This site on threonyl-tRNA synthetase from Methylobacteriaceae posed a problem of mixed chemistry. Its β-strands displayed aromatic and aliphatic side chains close to both acidic and basic ones, so a binder had to cover a greasy surface without stranding the neighbouring charges.

Target sequence: MRTFRRALATAFLGAAGIPGALAGEAPFGLRWGPLTSVPKPSMADREGNVTALFYFQGRAPASGPDTEQVVLEVCGDEGLQQVIWFSRPFAEAELVPAYAAIYREGVRRYGEPQEAGLPNAVTWPAGRTLLAVRPAEGGGKRIVMVAAGELYEKCSSAHEAATGHPAARHTSDLLESRDRRMAP

Starting minibinder, 71 residues: VRVRFISFEIINYLINPGDESLAKLEKLLKRLKAARNSPGAKDWSDEIKKFFRRLIKDLEKYIKKKKKEEE

The predicted pose of the binder on its target:
Amino acid sequence: MRTFRRALATAFLGAAGIPGALAGEAPFGLRWGPLTSVPKPSMADREGNVTALFYFQGRAPASGPDTEQVVLEVCGDEGLQQVIWFSRPFAEAELVPAYAAIYREGVRRYGEPQEAGLPNAVTWPAGRTLLAVRPAEGGGKRIVMVAAGELYEKCSSAHEAATGHPAARHTSDLLESRDRRMAP
Amino acid sequence: VRVRFISFEIINYLINPGDESLAKLEKLLKRLKAARNSPGAKDWSDEIKKFFRRLIKDLEKYIKKKKKEEE
Repeated sequence: MRTFRRALATAFLGAAGIPGALAGEAPFGLRWGPLTSVPKPSMADREGNVTALFYFQGRAPASGPDTEQVVLEVCGDEGLQQVIWFSRPFAEAELVPAYAAIYREGVRRYGEPQEAGLPNAVTWPAGRTLLAVRPAEGGGKRIVMVAAGELYEKCSSAHEAATGHPAARHTSDLLESRDRRMAP
Repeated sequence: VRVRFISFEIINYLINPGDESLAKLEKLLKRLKAARNSPGAKDWSDEIKKFFRRLIKDLEKYIKKKKKEEE
């Protein structure tokens, strides 16, 4: 496991950001944990132990032409523990093939997904990944992908203890509602 | 640039606007406009100014649509 984490940090150019099958890999060629070299974010916000780094189109790491935004959630002790990707809005004819490509890659890497607690969303617990379709302005829809590191729950708990506020409440609920049945 | 008090609310809206109450959405809109109109906003990059402008317009349209659906 340690050998694979060191060897595969660079693998995912051009993909819609689905994390690799190997432990330690995050979307877009990132690694969970200490964040050493990323572009300057478009916007940053810090609350307690968590810093959110926003990347708008044109600044997002390794993100592809359909990317509208990427958010990195970086924890003081745990480093990078969440990546959130937002597509541009799609018309229905464009949405279906774009979603199918991402979904198929998820199945290839992690097997069959489970239904999430959110409409039009699926999860891959093995990859700690959620894929969803959400409303967008103009009657179109966007694709959202959320991936979390193995220490996300520790980071989220520390944030809540320090501030009284859960970090990225909707994201945490989506992942935790599926992962509760897989408690160690 | 530091937008401390609203970034997680922006994320929640972007991920799942349908689950946010109308009251929370209107509060977010008011806070976004206040940030845009603050003295510090003059120093925002063009990228941040464009992001807030687009987000505010998007949220205004969404709130209007949600009000109609709840009537």

All structures here were computed, and every verdict on binding came from a prediction about the interface, with nothing measured. Each step mutated the parent sequence, the best binder so far, and a variant replaced it only by ranking higher.

At the start, the binder's first helix laid Ile11, Leu14 and Ile15 across the target's Phe54, Val71, Ile84 and Phe86. Its fourth helix met the target's Phe56 and Arg59, and its N-terminal loop ran beside the target's Asp45.

## Step 1: V3A, R4Y and E47A

The variant carrying V3A, R4Y and E47A ranked lower than the parent sequence. The binder's Val3 had rested on the target's Met43, and Arg4 had made a backbone hydrogen bond to Asp45. The binder's Glu47 had formed a salt bridge with the target's Arg59 and a hydrogen bond with Ser42. Alanine can make neither side-chain bond, a plausible cost, though the variant had no reliable pose to confirm it.

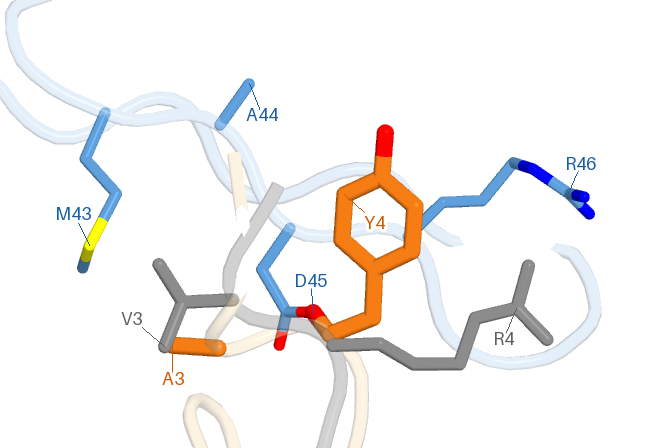
R4Y and V3A beside the target's Met43 and Asp45, with old side chains gray, new ones orange and target residues blue. In every panel, a dashed line is a polar contact in that particular model; only those that persist from model to model count as bonds in the text.

## Step 2: I6V, I15V and D58A

Together, I6V, I15V and D58A lowered the ranking. The binder's Ile15 had packed on the target's Ile84 and Phe86, while Ile6 only grazed Asp45. Valine, one carbon shorter, may have filled that hydrophobic patch less well. Any benefit from removing the binder's Asp58, close to the target's like-charged Glu137, was hidden, and the new pose was uncertain.

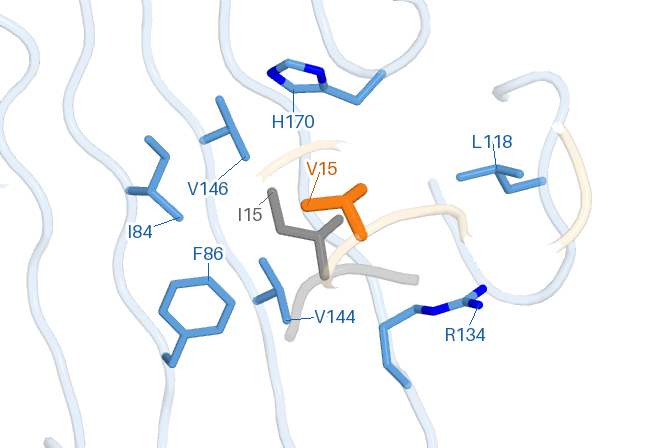
I15V among the target's Ile84, Phe86 and Arg134.

## Step 3: F5N, F51Q and F52I

Replacing three phenylalanines through F5N, F51Q and F52I gave a lower rank. The binder's Phe51 had packed against the target's Phe56, whereas Phe5 and Phe52 merely brushed Asp45 and Met43, respectively. No dependable pose emerged, but losing the ring-to-ring contact was one possible cause.

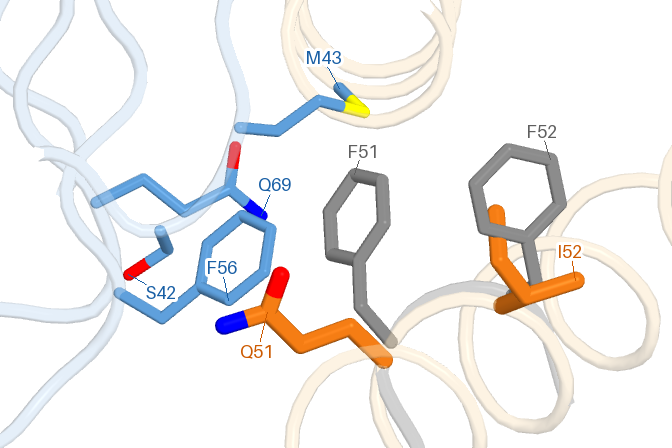
F51Q and F52I, overlaid on the earlier pose, near the target's Met43 and Phe56.

## Step 4: V3N and R53K

With V3N and R53K, the ranking stayed about level, so the parent sequence was kept. The binder's Val3 had touched the target's Met43, and Arg53 had no consistent partner. Tolerance of polar asparagine suggested that the valine contact mattered little, although this variant could not be placed with confidence either.

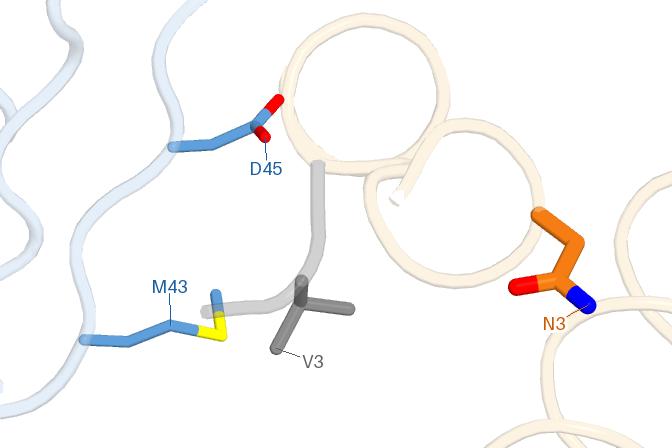
V3N, overlaid on the earlier pose, beside the target's Met43 and Asp45.

## Step 5: I10Q, E47P and F51Y

The combination of I10Q, E47P and F51Y ranked lower and had no trustworthy pose. Proline removed the binder's carboxylate from the target's Ser42 and Arg59, and may have distorted the fourth helix. The binder's Ile10 had made no steady contact, and tyrosine kept a ring at the position facing the target's Phe56. Their separate effects could not be read.

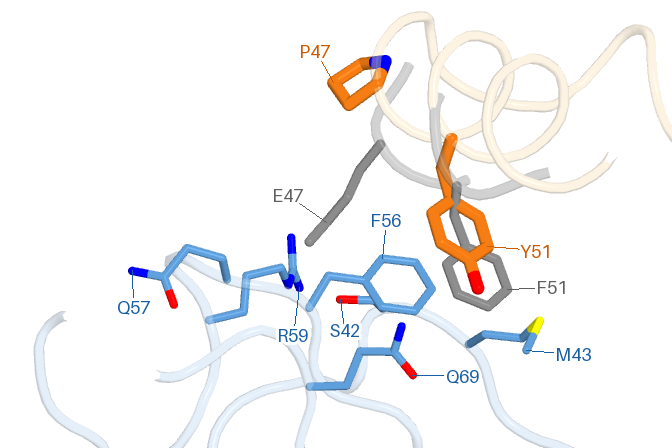
F51Y and E47P, overlaid on the earlier pose, with the target's Ser42, Phe56, Arg59 and Gln69.

## Step 6: I10P and R54L

I10P and R54L moved the design down the ranking. The old contacts explained little, since the binder's Ile10 had no regular partner and Arg54 only skimmed the target's Glu68 and Pro89. Proline lacks a backbone NH and may have disrupted the first helix, but the pose was too uncertain to tell.

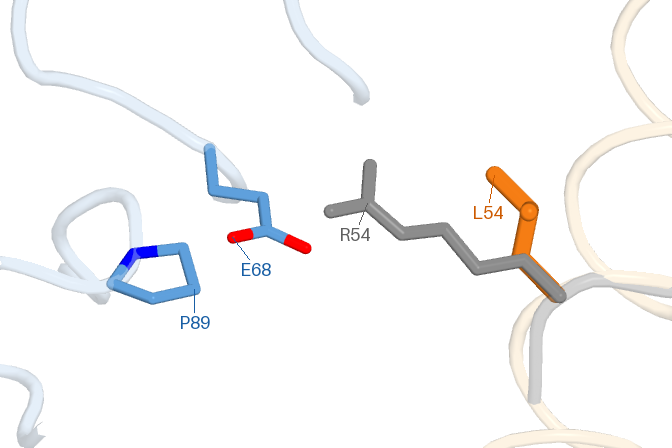
R54L, overlaid on the earlier pose, near the target's Glu68 and Pro89.

## Step 7: E20T and F51T

A lower rank followed E20T and F51T, again without a reliable pose. The binder's Glu20 had hardly reached the target's His170. The likelier loss was at binder position 51, where small, β-branched threonine could scarcely replace a ring against the target's Phe56 and suited a helix poorly.

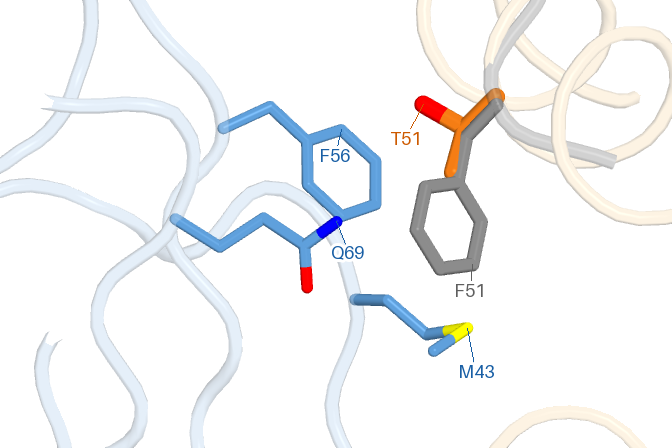
F51T, overlaid on the earlier pose, facing the target's Met43, Phe56 and Gln69.

## Step 8: S7K, N16R and D58E

The design bearing S7K, N16R and D58E ranked below its parent. The binder's Ser7 had fitted against the target's Asp45 and Phe54, hydrogen-bonding to Asp45 through both backbone and side chain. Lysine may have been too long there. N16R put a positive charge where asparagine had hydrogen-bonded to the target's Arg134, and D58E kept a negative one near Glu137. Without a credible pose, all three remained suspects.

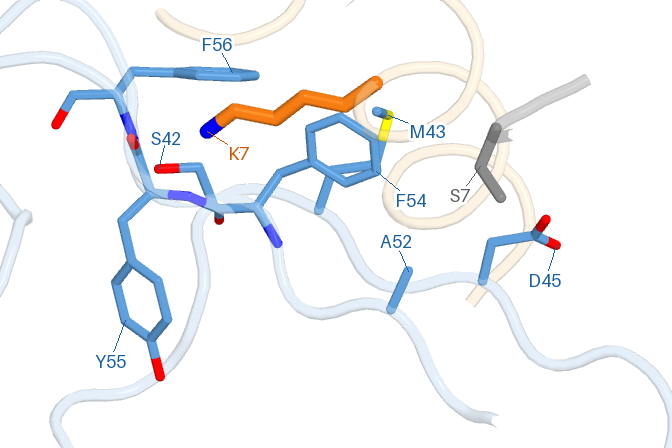
S7K, overlaid on the earlier pose, by the target's Asp45 and Phe54.

## Step 9: S7L, F51L and R54M

Introducing S7L, F51L and R54M also ranked the binder lower and left its placement unresolved. Leucine at position 7 added bulk and removed the hydroxyl beside the target's Asp45, while leucine at 51 took the ring away from Phe56. Either might have cost more than losing the binder's peripheral Arg54.

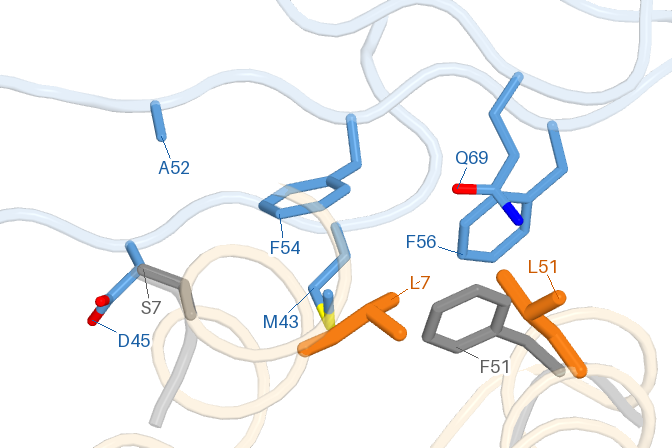
S7L and F51L, overlaid on the earlier pose, with the target's Asp45, Phe54 and Phe56.

## Step 10: V3S, K24Y and E47I

V3S, K24Y and E47I produced a lower-ranking variant with no firm pose. Tyrosine removed the binder's Lys24 charge from near the target's Arg169, and serine replaced the valine on Met43. Isoleucine, however, could not bond to the target's Ser42 or Arg59. All three variants lacking the binder's Glu47 had now fallen, which implicated it, though it was never mutated alone.

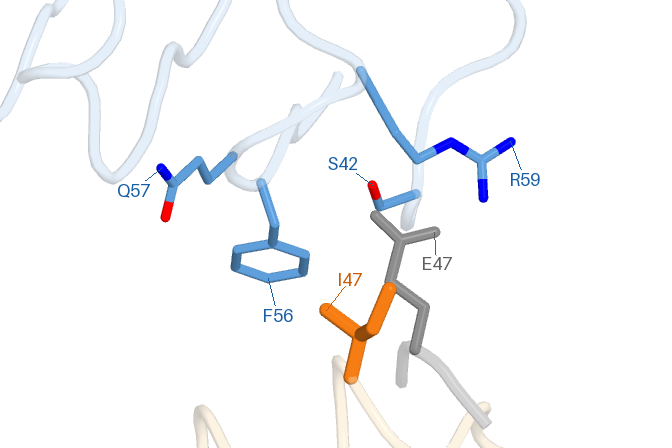
E47I beside the target's Ser42, Phe56 and Arg59.

## Step 11: N16D

On its own, N16D ranked higher, and the variant became the parent sequence. The binder's Asn16 had packed on the target's Leu118 and hydrogen-bonded to Arg134. Aspartate kept the packing but lacked that bond in this model, while the binder's Glu20 gained a salt bridge with the target's Arg169. An added negative charge probably suited this arginine-bearing region, with almost no change in side-chain size.

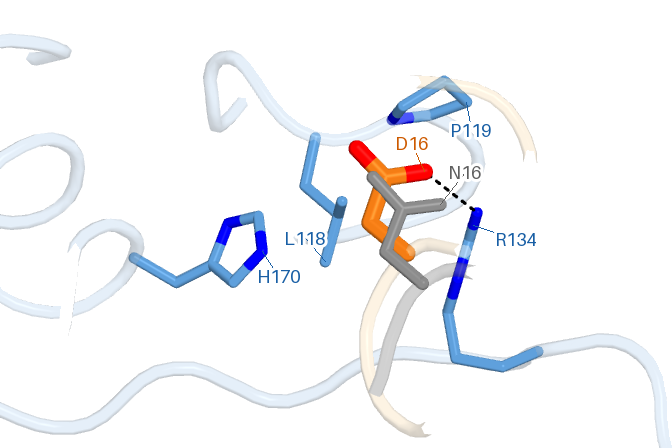
N16D near the target's Leu118, Arg134 and His170.

## Step 12: R4S and D16N

Pairing R4S with the reversal D16N sent the ranking lower and gave no convincing pose. In this parent, the binder's Arg4 only brushed the target's Asp45 and Arg46, and Asp16 lay on Leu118. The result fitted a preference for negative charge at position 16, although R4S may have contributed.

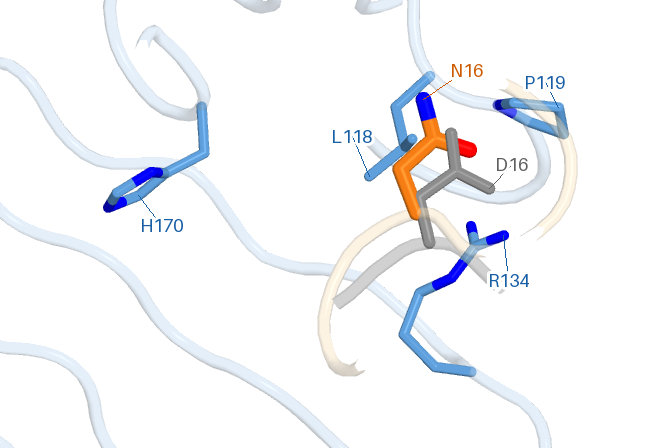
D16N near the target's Leu118, Arg134 and His170.

## Step 13: I48V and F51Y

I48V and F51Y raised the ranking, and both were carried forward. The binder's Val48 packed on the target's Met43, as isoleucine had. Tyr51 lost phenylalanine's contact with Met43 in this model, but stayed on the target's Phe56 and reached Gln69 with a new hydrogen bond. Elsewhere, the binder's Ile6 gained a backbone bond to the target's Asp45, and Ile15 touched Leu174.

Tyrosine plausibly helped by keeping the ring while offering a hydroxyl to a polar neighbour, though neither mutation was isolated. Its companions in step 5 may have masked that benefit.

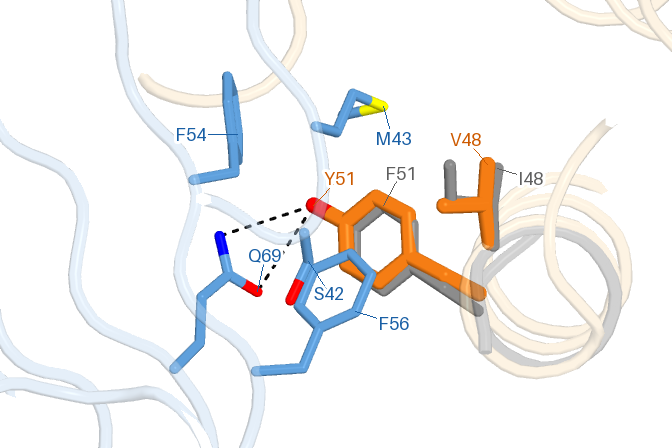
F51Y and I48V with the target's Met43, Phe56 and Gln69.

## Step 14: R2F and F5H

The variant with R2F and F5H ranked higher and took over as parent. The binder's Arg2 had lacked a stable contact, whereas Phe2 packed on the target's Ala44 and Asp45. Phe5 had leaned on the target's Glu47, while His5 made a backbone hydrogen bond to Asp45 and another bond to the backbone of Arg46. The binder's Ile15 lost its contact with the target's Leu174. Together, the mutations appeared to fasten the N-terminal loop along the target's strand.

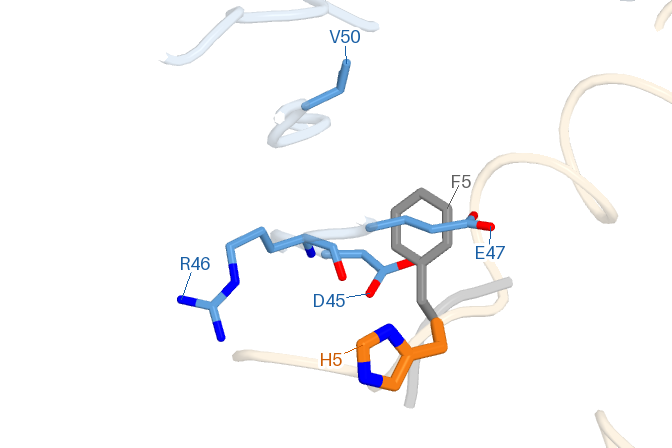
F5H alongside the target's Asp45, Arg46, Glu47 and Val50.

## Step 15: Y62F

Y62F left the rank essentially unchanged and was not kept. Neither ring at binder position 62 made lasting contact with the target, so the hydroxyl probably had no interface role. The binder's Phe8 stopped packing on the target's Glu47, at no evident cost.

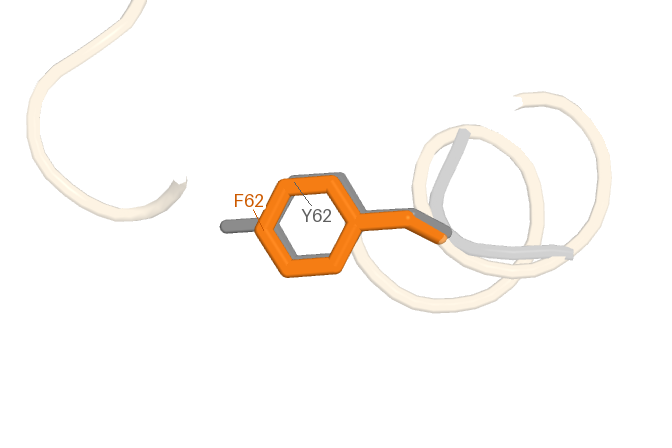
Y62F, with no target residue close enough to be drawn.

## Step 16: D19G

After D19G the design ranked about the same, and the parent sequence stood. The binder's Asp19 had grazed the target's Arg169, and glycine made no steady contact. The binder's Ile11, Asn12 and Ile15 gained packing on the target's Val71, His170 and Leu174, respectively. However, the binder's Asp16 lost a salt bridge that it made with the target's Arg134 in this parent. These changes may have cancelled out.

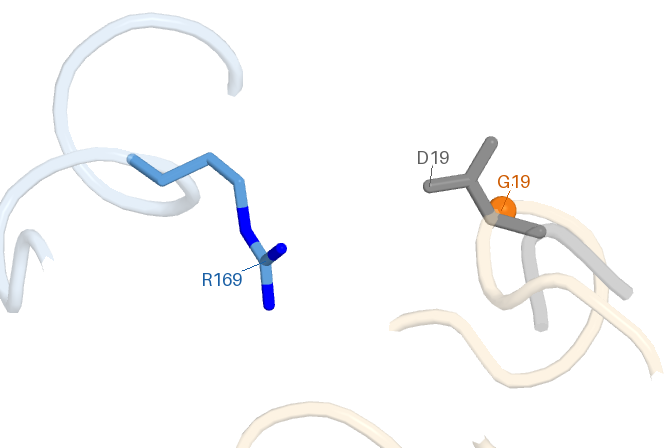
D19G near the target's Arg169.

## Step 17: E20F, R54K and K61E

E20F, R54K and K61E together ranked higher, and all were retained. The binder's Arg54 had scarcely touched the target's Glu137, but Lys54 formed a salt bridge with it, despite sitting near the like-charged Arg142. Binder positions 20 and 61 had no steady contacts before or after. The binder's His5 lost its bond to the target's Arg46, and Ile11 its packing on Ile84. The new salt bridge offered the most visible explanation, though credit belonged to the set.

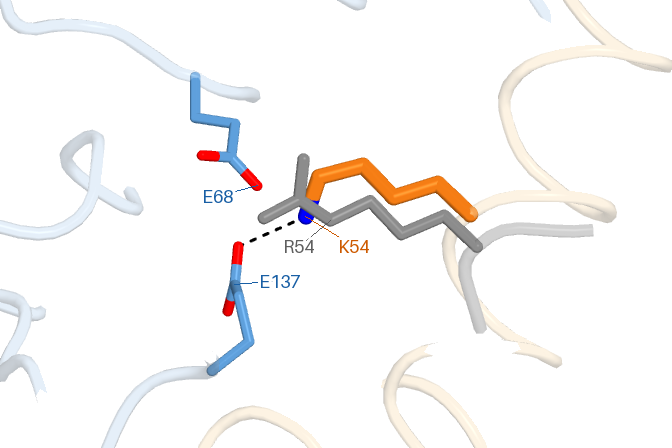
R54K with the target's Glu68 and Glu137.

## What the target favored

The step 17 design was the best overall, ranking far higher than the start, with a confidently predicted interface. It carried R2F, F5H, N16D, E20F, I48V, F51Y, R54K and K61E.

Final sequence: VFVRHISFEIINYLIDPGDFSLAKLEKLLKRLKAARNSPGAKDWSDEVKKYFRKLIKDLEEYIKKKKKEEE

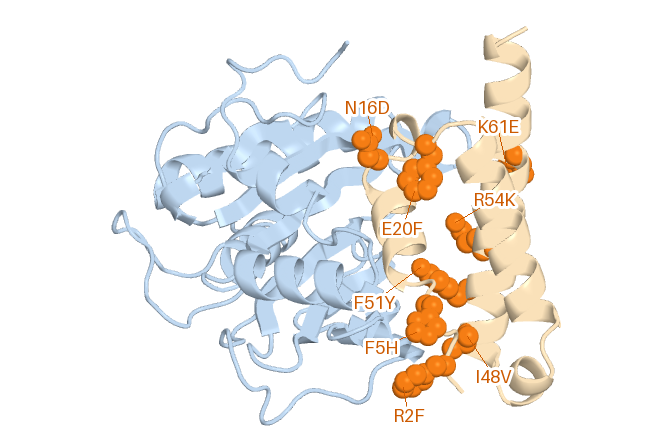
The final complex, with the target pale blue, the binder pale orange and side chains that differ from the start as orange spheres.

The predictions favored a hydrophobic centre, with the binder's Ile11, Leu14 and Ile15 covering the target's Phe54, Val71, Ile84 and Phe86, and Phe8 on Val50, His159 and Ala167. Alongside it, the binder's Val48, Tyr51 and Phe52 gathered on the target's Met43, with the tyrosine also packing on Phe56 and bonding to Gln69. The target's Asp45 took backbone bonds from binder positions 5 to 7 and a side-chain bond from the small Ser7, while the binder's Phe2 covered Ala44.

Around the rim, the models favored matched charges: the binder's Asp16 with the target's Arg134 and Arg169, Asp19 with Arg169, Glu47 with Arg59, and Lys54 with Glu137. Of the retained mutations, only N16D was tested alone. On the weaker evidence of combined mutations, the predictions argued against bulk at binder position 7, a shorter side chain at 15, loss of the acid at 47 or the ring at 51, and proline within the contacting helices.